Interviewer: The target is a GreA/GreB family elongation factor from Priestia, with this sequence: MSEDTSVVPKVFIESQVSLMYLDNKETEQFTICFPDQSDPDKGNISFLSPVGRQLLLRSAGEKLVLTTPGGNTEVIIKEIKFKSHW

The starting design is a 92-residue minibinder: PSPAEIAKMIAKRMIKETDPADVEEQIREAEREGNGGRPIAPALLYRVKFKIYLGVIQAAIWKVFREKGLSLKELMNGLKVAVSVLEDWMNQ

Where do the two meet?

Designer: Mainly along binder helices 3 and 4. Helix 3 lies across target Ile13, Phe34, Phe47, Leu48, Arg53, Leu56 and Leu57, while helix 4 covers target Ser6, Val8, Phe12 and Phe82. Both helices and their connecting loop meet the target's terminal Trp86. Every structure and binding outcome here comes from computational prediction rather than measurement.

Interviewer: The first trial is Leu79Tyr, in binder helix 4. What happens?

Designer: Predicted binding is much stronger, and this becomes the running best. Leucine rests against target Phe12, whereas tyrosine reaches Phe82 as well, so its ring may help by bridging the aromatic pair. Nearby, binder Trp62 gains a hydrogen bond to target Ser84, although Trp62, Leu72 and Met76 each give up some packing.

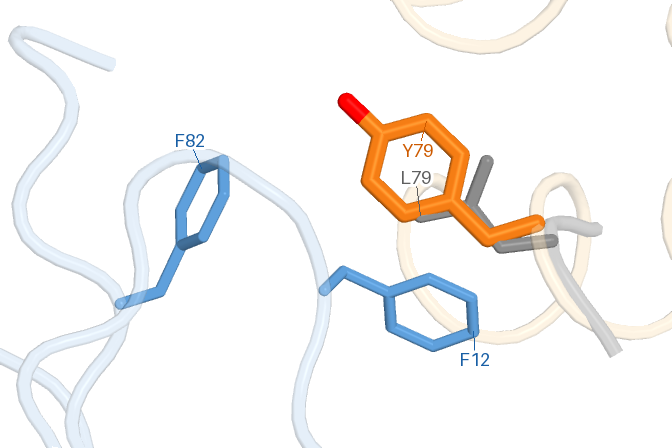
Leu79Tyr beside target Phe12 and Phe82, with the old side chain gray, the new one orange and target residues blue. Dashes in these pictures mark polar contacts in a single prediction; the text counts only contacts that most of the models share.

Interviewer: What about Lys51Leu, in helix 3?

Designer: Predicted affinity falls sharply, so lysine stays. It touches target Leu56 and hydrogen-bonds to the backbone of target Arg53. Leucine lies against target Phe47, Arg53 and Leu56 but cannot make that bond, and the Trp62 bond to target Ser84 also disappears. In this setting, the losses seem to outweigh new bonds from binder Asn35 and Arg47 to target Arg53.

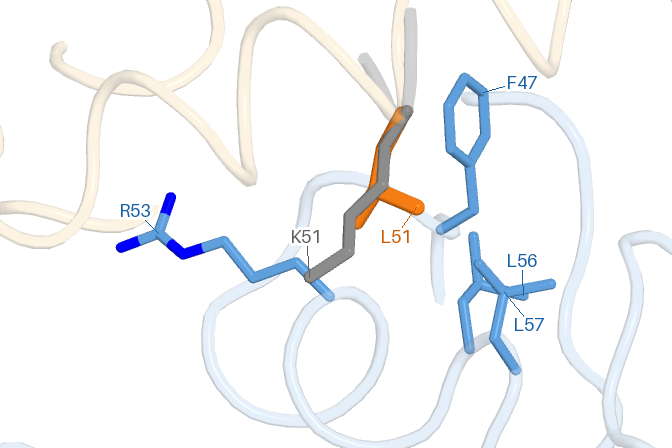
Lys51Leu with target Phe47, Arg53, Leu56 and Leu57.

Interviewer: And Leu72Val/Lys80Arg, both in helix 4?

Designer: A large predicted loss. In the running best, Leu72 nestles against target Ser6, Val8 and Phe82, while Lys80 only grazes target Phe12. The variant cannot be placed reliably, so its contacts are unknown. Valine is shorter and less suited to helices, but either substitution could be responsible.

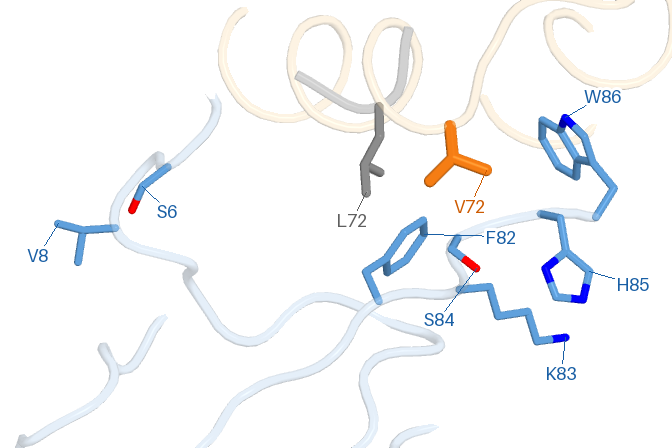
Leu72Val with target residues including Ser6, Val8, Phe82 and Trp86.

Interviewer: How does Gln58Ile, in helix 3, fare?

Designer: Predicted binding is far weaker, with no dependable model of the complex. Gln58 sits against target Phe12 and Ile13 and hydrogen-bonds to the Ile13 backbone. An isoleucine side chain cannot form that bond, which suggests that a polar anchor matters even among hydrophobic neighbors.

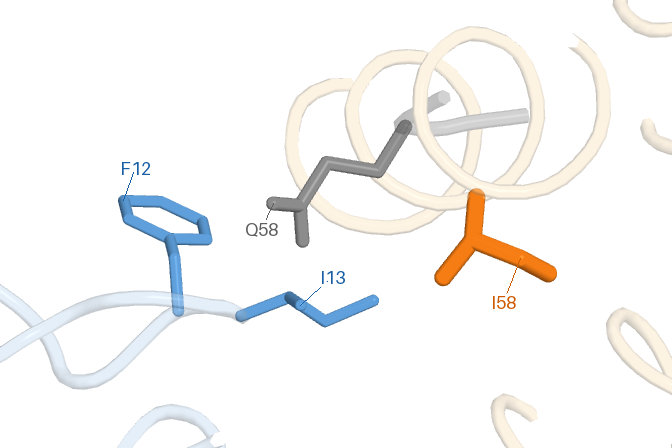
Gln58Ile beside target Phe12 and Ile13.

Interviewer: What comes of Gly34Trp/Gly55Leu/Ala59Val?

Designer: The predicted effect is strongly negative, and the binder's placement becomes uncertain. Beforehand, Gly34 in helix 2 skims target Pro50. In helix 3, Gly55 lies near target Ile13, Phe34 and Phe47, and Ala59 touches that same Phe34. All three substitutions add bulk, so crowding is plausible, though the trial cannot say where.

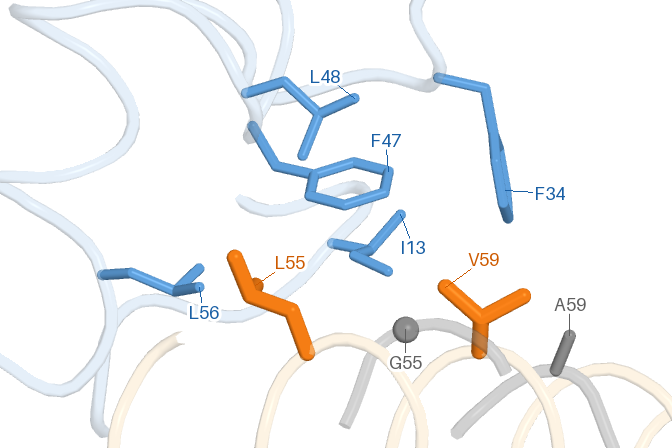
Gly55Leu/Ala59Val with target Ile13, Phe34, Phe47, Leu48 and Leu56.

Interviewer: And Glu33Thr/Tyr79Arg?

Designer: Predicted affinity drops steeply. Glu33, in helix 2, hydrogen-bonds to the backbone of target Ser49, and Tyr79 contacts target Phe12 and Phe82. Threonine may be too short for that bond, and arginine brings a charge to an aromatic patch. Without a trustworthy structure for the variant, both explanations remain guesses.

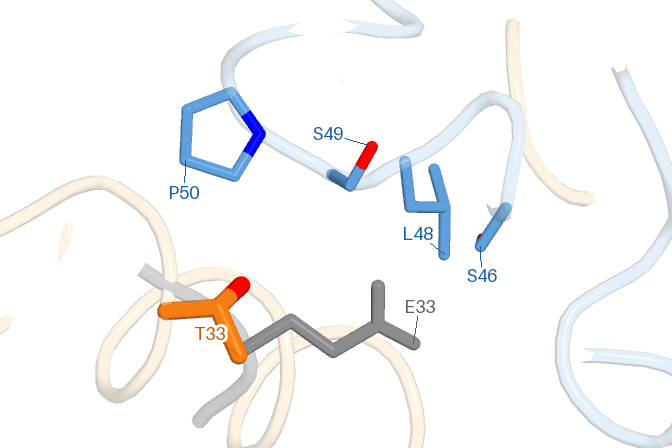
Glu33Thr near target Ser46, Leu48, Ser49 and Pro50.

Interviewer: What does Leu54Tyr/Leu70Pro do?

Designer: It makes predicted binding much weaker and leaves the complex unresolved. Leu54, in helix 3, meets target Leu57, while Leu70, in the following loop, makes a backbone hydrogen bond to target Trp86. Tyrosine might be too large, or proline, which restricts the backbone and lacks an amide hydrogen, might distort the loop.

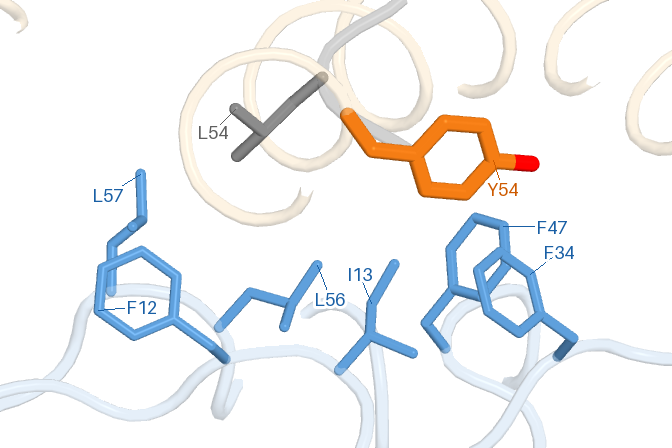
Leu54Tyr with target residues including Phe12, Ile13, Leu56 and Leu57.

Interviewer: How about Phe65Val/Leu72Phe?

Designer: The predicted loss is large, and no reliable new contacts emerge. Phe65, in helix 3, leans on target Trp86, and Leu72 fits against target Ser6, Val8 and Phe82. Removing one ring could leave a gap, while adding the other could disturb the fit of helix 4.

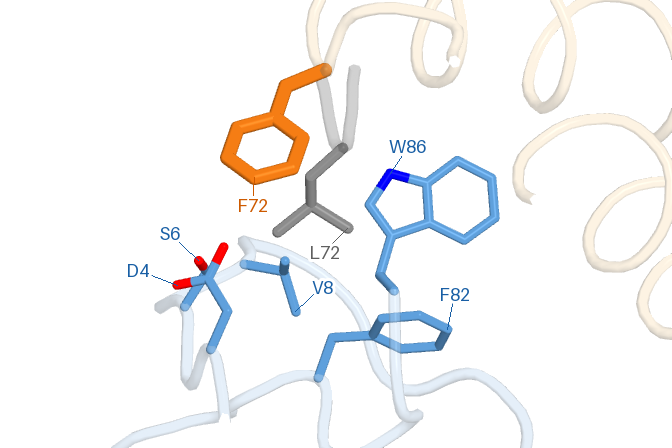
Leu72Phe, laid onto the earlier design's pose, with target Asp4, Ser6, Val8, Phe82 and Trp86.

Interviewer: And Trp62Met/Lys80Glu?

Designer: Predicted affinity rises, and both join Tyr79 in the running best. In helix 3, Trp62 contacts target Phe82, Ser84 and Trp86; the flexible methionine meets target Glu14, Phe34 and Trp86, giving up the Ser84 hydrogen bond. In helix 4, Glu80 replaces a lysine that hardly engages the target and forms a salt bridge with target Lys10. Binder Glu33 loses its packing against target Ser49. The charge pairing is an appealing explanation, but neither substitution appears alone.

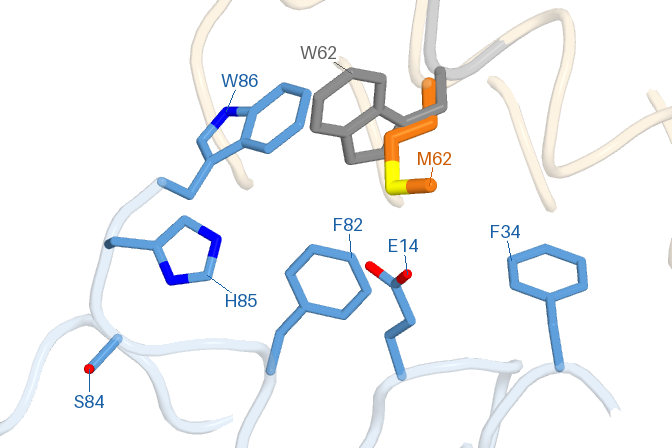
Trp62Met with target Glu14, Phe34, Phe82, Ser84, His85 and Trp86.

Interviewer: What follows from Ala30Gly/Asn35Ser, in helix 2 and the loop after it?

Designer: A steep fall in predicted affinity. Binder residue 30 only brushes target Leu48 and Arg53 either way, and serine loses the faint contact that Asn35 has with target Arg53. Such small differences do not explain the result. Glycine may destabilize the helix.

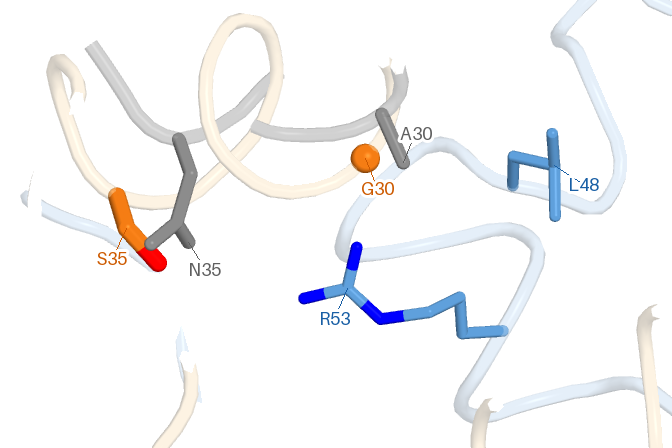
Ala30Gly/Asn35Ser near target Leu48 and Arg53.

Interviewer: And Ile40Tyr, in the loop before helix 3?

Designer: Predicted binding is far weaker, so the running best keeps isoleucine. Both side chains just graze target Arg53, and binder Arg66 even gains a hydrogen bond to the backbone of target His85. The contacts leave this loss unexplained.

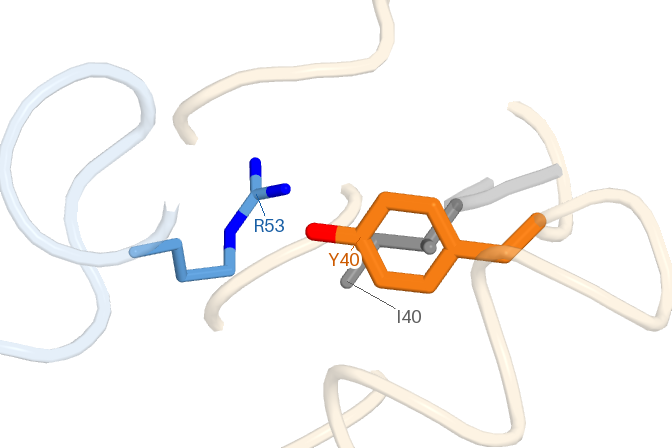
Ile40Tyr beside target Arg53.

Interviewer: What happens with Ile52Leu, in helix 3?

Designer: The predicted effect is strongly negative. Both residues rest on target Leu48, so no lost contact accounts for it. Because they differ only in branching, the exact shape of the side chain may matter here.

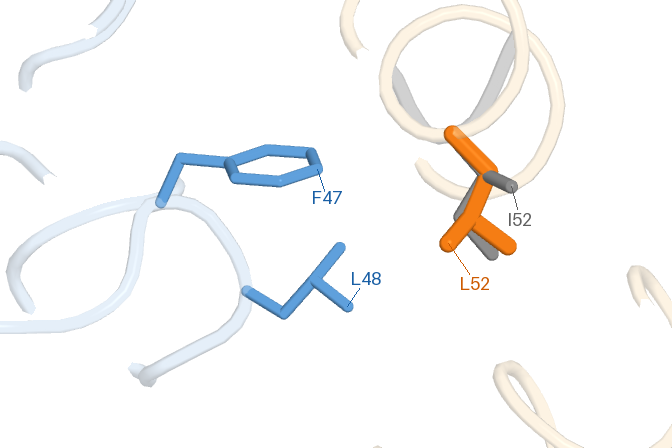
Ile52Leu with target Phe47 and Leu48.

Interviewer: How does Lys51Trp/Ile52Val/Val83Tyr fare?

Designer: It brings a large predicted loss. Trp51 lies against target Phe47, Arg53 and Leu56 but lacks lysine's bond to the Arg53 backbone. The smaller Val52 still touches target Leu48, and residue 83, in helix 4, trades target Phe12 for Leu57. Any of these could contribute, despite a new bond from binder Arg66 to the backbone of target His85.

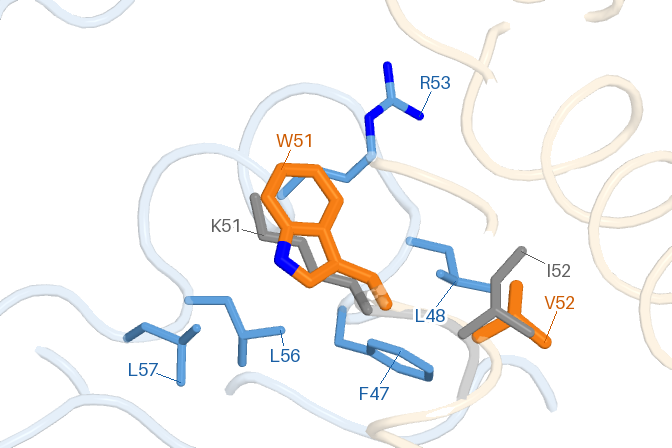
Lys51Trp/Ile52Val with target Phe47, Leu48, Arg53, Leu56 and Leu57.

Interviewer: And Ile52Thr/Leu72Asn?

Designer: Predicted affinity falls a long way, and the variant has no credible docked arrangement. Ile52 normally covers target Leu48, and Leu72 covers target Ser6, Val8 and Phe82. Polar replacements probably suit these largely oily surfaces poorly, since burying a polar group without a partner is costly.

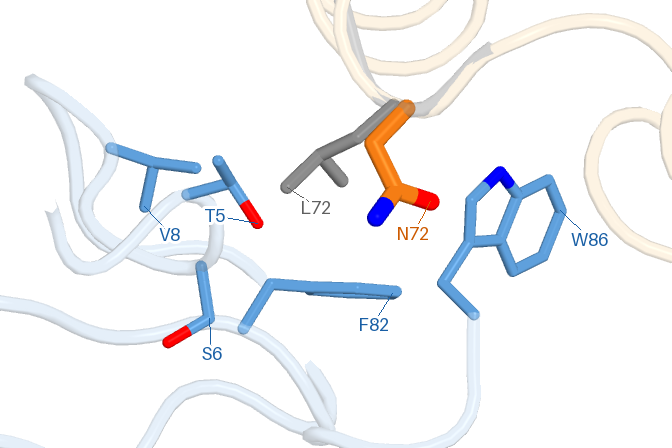
Leu72Asn, laid onto the earlier design's pose, with target Thr5, Ser6, Val8, Phe82 and Trp86.

Interviewer: What about Leu72Phe by itself?

Designer: Predicted binding is much weaker. The ring keeps target Val8 and Phe82 and exchanges Ser6 for Trp86. Farther away, binder Ile52 loses target Leu48, and binder Val83 loses target Phe12. The extra bulk may shift the binder enough to loosen distant packing.

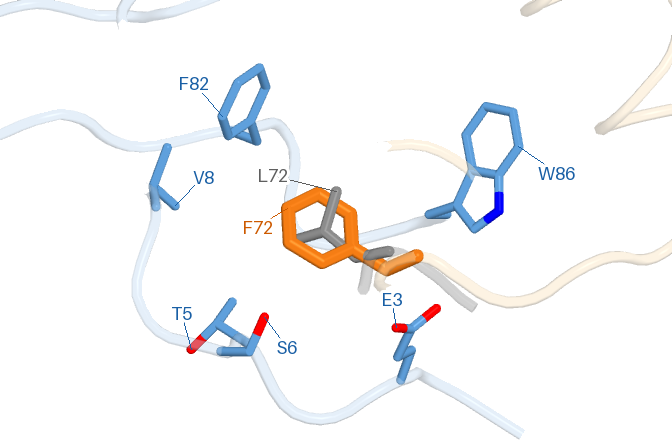
Leu72Phe with target residues including Ser6, Val8, Phe82 and Trp86.

Interviewer: And Gly34Tyr, in helix 2?

Designer: A predicted gain, which carries into the running best. Glycine scarcely reaches target Pro50, whereas tyrosine spreads over target Leu48, Ser49 and Pro50, probably covering unused surface. Binder Met62 also picks up target Phe82, and Arg66 bonds to the backbone of target Trp86, though Leu70 loses its bond to that residue and Leu72 leaves target Ser6. So position 34 has room for a ring, and the earlier trial containing Gly34Trp does not rule out bulk there.

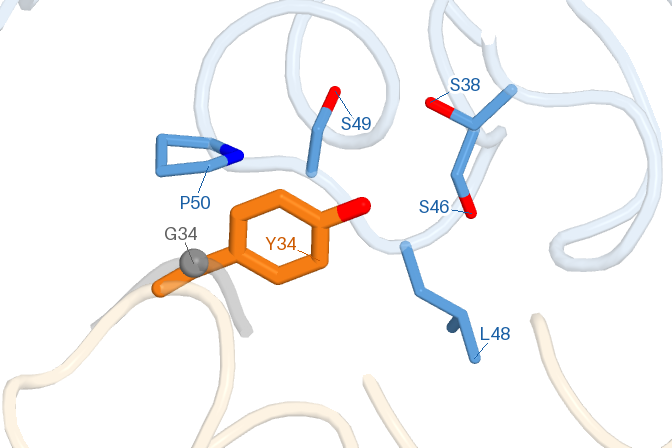
Gly34Tyr with target Ser38, Ser46, Leu48, Ser49 and Pro50.

Interviewer: What does Phe65Val/Glu80Asn do?

Designer: Predicted affinity drops sharply, and the new contacts cannot be assigned. Valine removes the ring that meets target Trp86, and asparagine removes the charge that pairs with target Lys10. Both trials containing Phe65Val fare poorly, but neither isolates it.

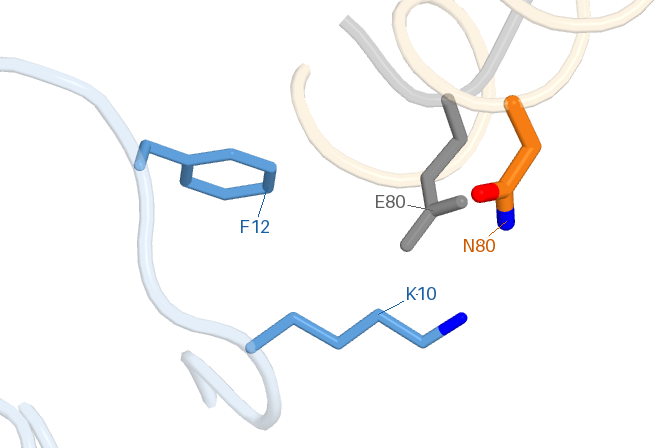
Glu80Asn beside target Lys10 and Phe12.

Interviewer: And Ile40Tyr/Lys51Leu/Tyr79Leu?

Designer: The predicted effect is positive, and all three enter the running best. Their own partners are unchanged: residue 40 grazes target Arg53, residue 51 meets target Phe47, Arg53 and Leu56, and residue 79 meets target Phe12. Elsewhere, binder Leu44 now touches target Arg53, and binder Arg47 hydrogen-bonds to the backbones of target Arg53 and Leu56, while Arg66 loses its bond to target Trp86.

Ile40Tyr and Lys51Leu each give large predicted losses alone on earlier designs, and Tyr79Leu undoes a large predicted gain. Going into this trial, however, Lys51 already lacks its backbone bond and Tyr79 no longer reaches target Phe82, so replacing them may cost less. No single substitution can take the credit.

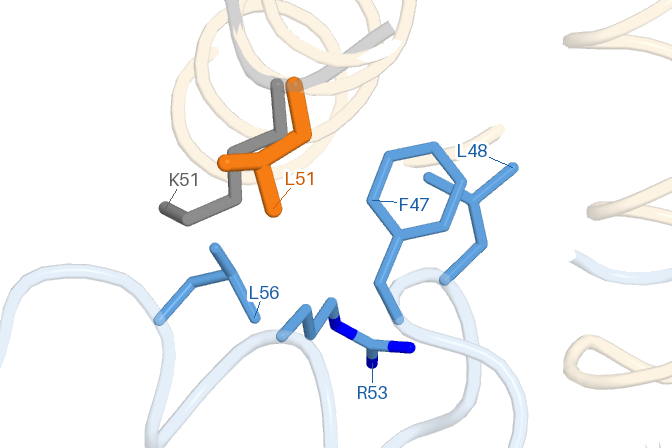
Lys51Leu with target Phe47, Leu48, Arg53 and Leu56.

Interviewer: Which design is best overall?

Designer: That one, with this sequence: PSPAEIAKMIAKRMIKETDPADVEEQIREAEREYNGGRPYAPALLYRVKFLIYLGVIQAAIMKVFREKGLSLKELMNGLEVAVSVLEDWMNQ

It differs from the start by Gly34Tyr/Ile40Tyr/Lys51Leu/Trp62Met/Lys80Glu, with position 79 back at leucine. Its predicted binding is far stronger than the starting design's, and its interface is modelled with confidence.

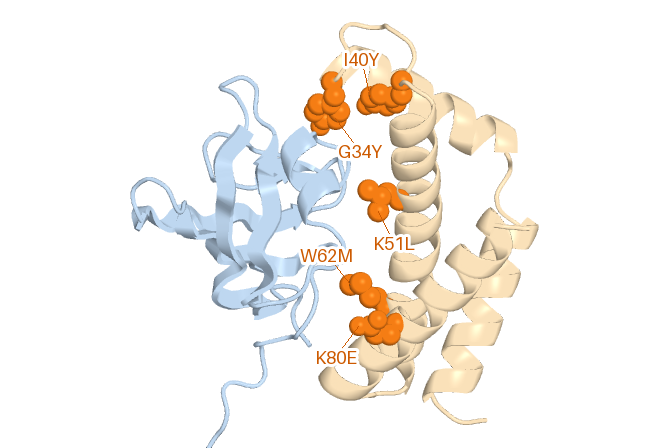
The whole final complex, with the target pale blue, the binder pale orange and side chains that differ from the start as orange spheres.

Interviewer: So what does this target want from a binder?

Designer: The predictions favor a closely fitted hydrophobic face. On helix 3, that means Ile52 against target Leu48, Phe50 and Leu54 against target Leu57, a small Ala59 against target Phe34, and Met62 and Phe65 around target Trp86. On helix 4, Leu72, Leu75, Met76, Leu79 and Val83 cover the patch formed by target Val8, Phe12 and Phe82. Binder Tyr34 extends the face over target Pro50.

They also favor polar groups with definite partners: Gln58 and Arg47 bonding to the target's backbone, the loop at Leu70 and Ser71 holding target Trp86, and Glu80, which arrives together with Met62, near target Lys10.

They argue against isoleucine at binder position 58, leucine at 52 and phenylalanine at 72. Combined trials also cast doubt on polar residues at 52 and 72, bulk at 55 and 59, valine at 65 and proline at 70. At 40, 51 and 79, the favored side chain depends on the rest of the design, so those positions are best judged together.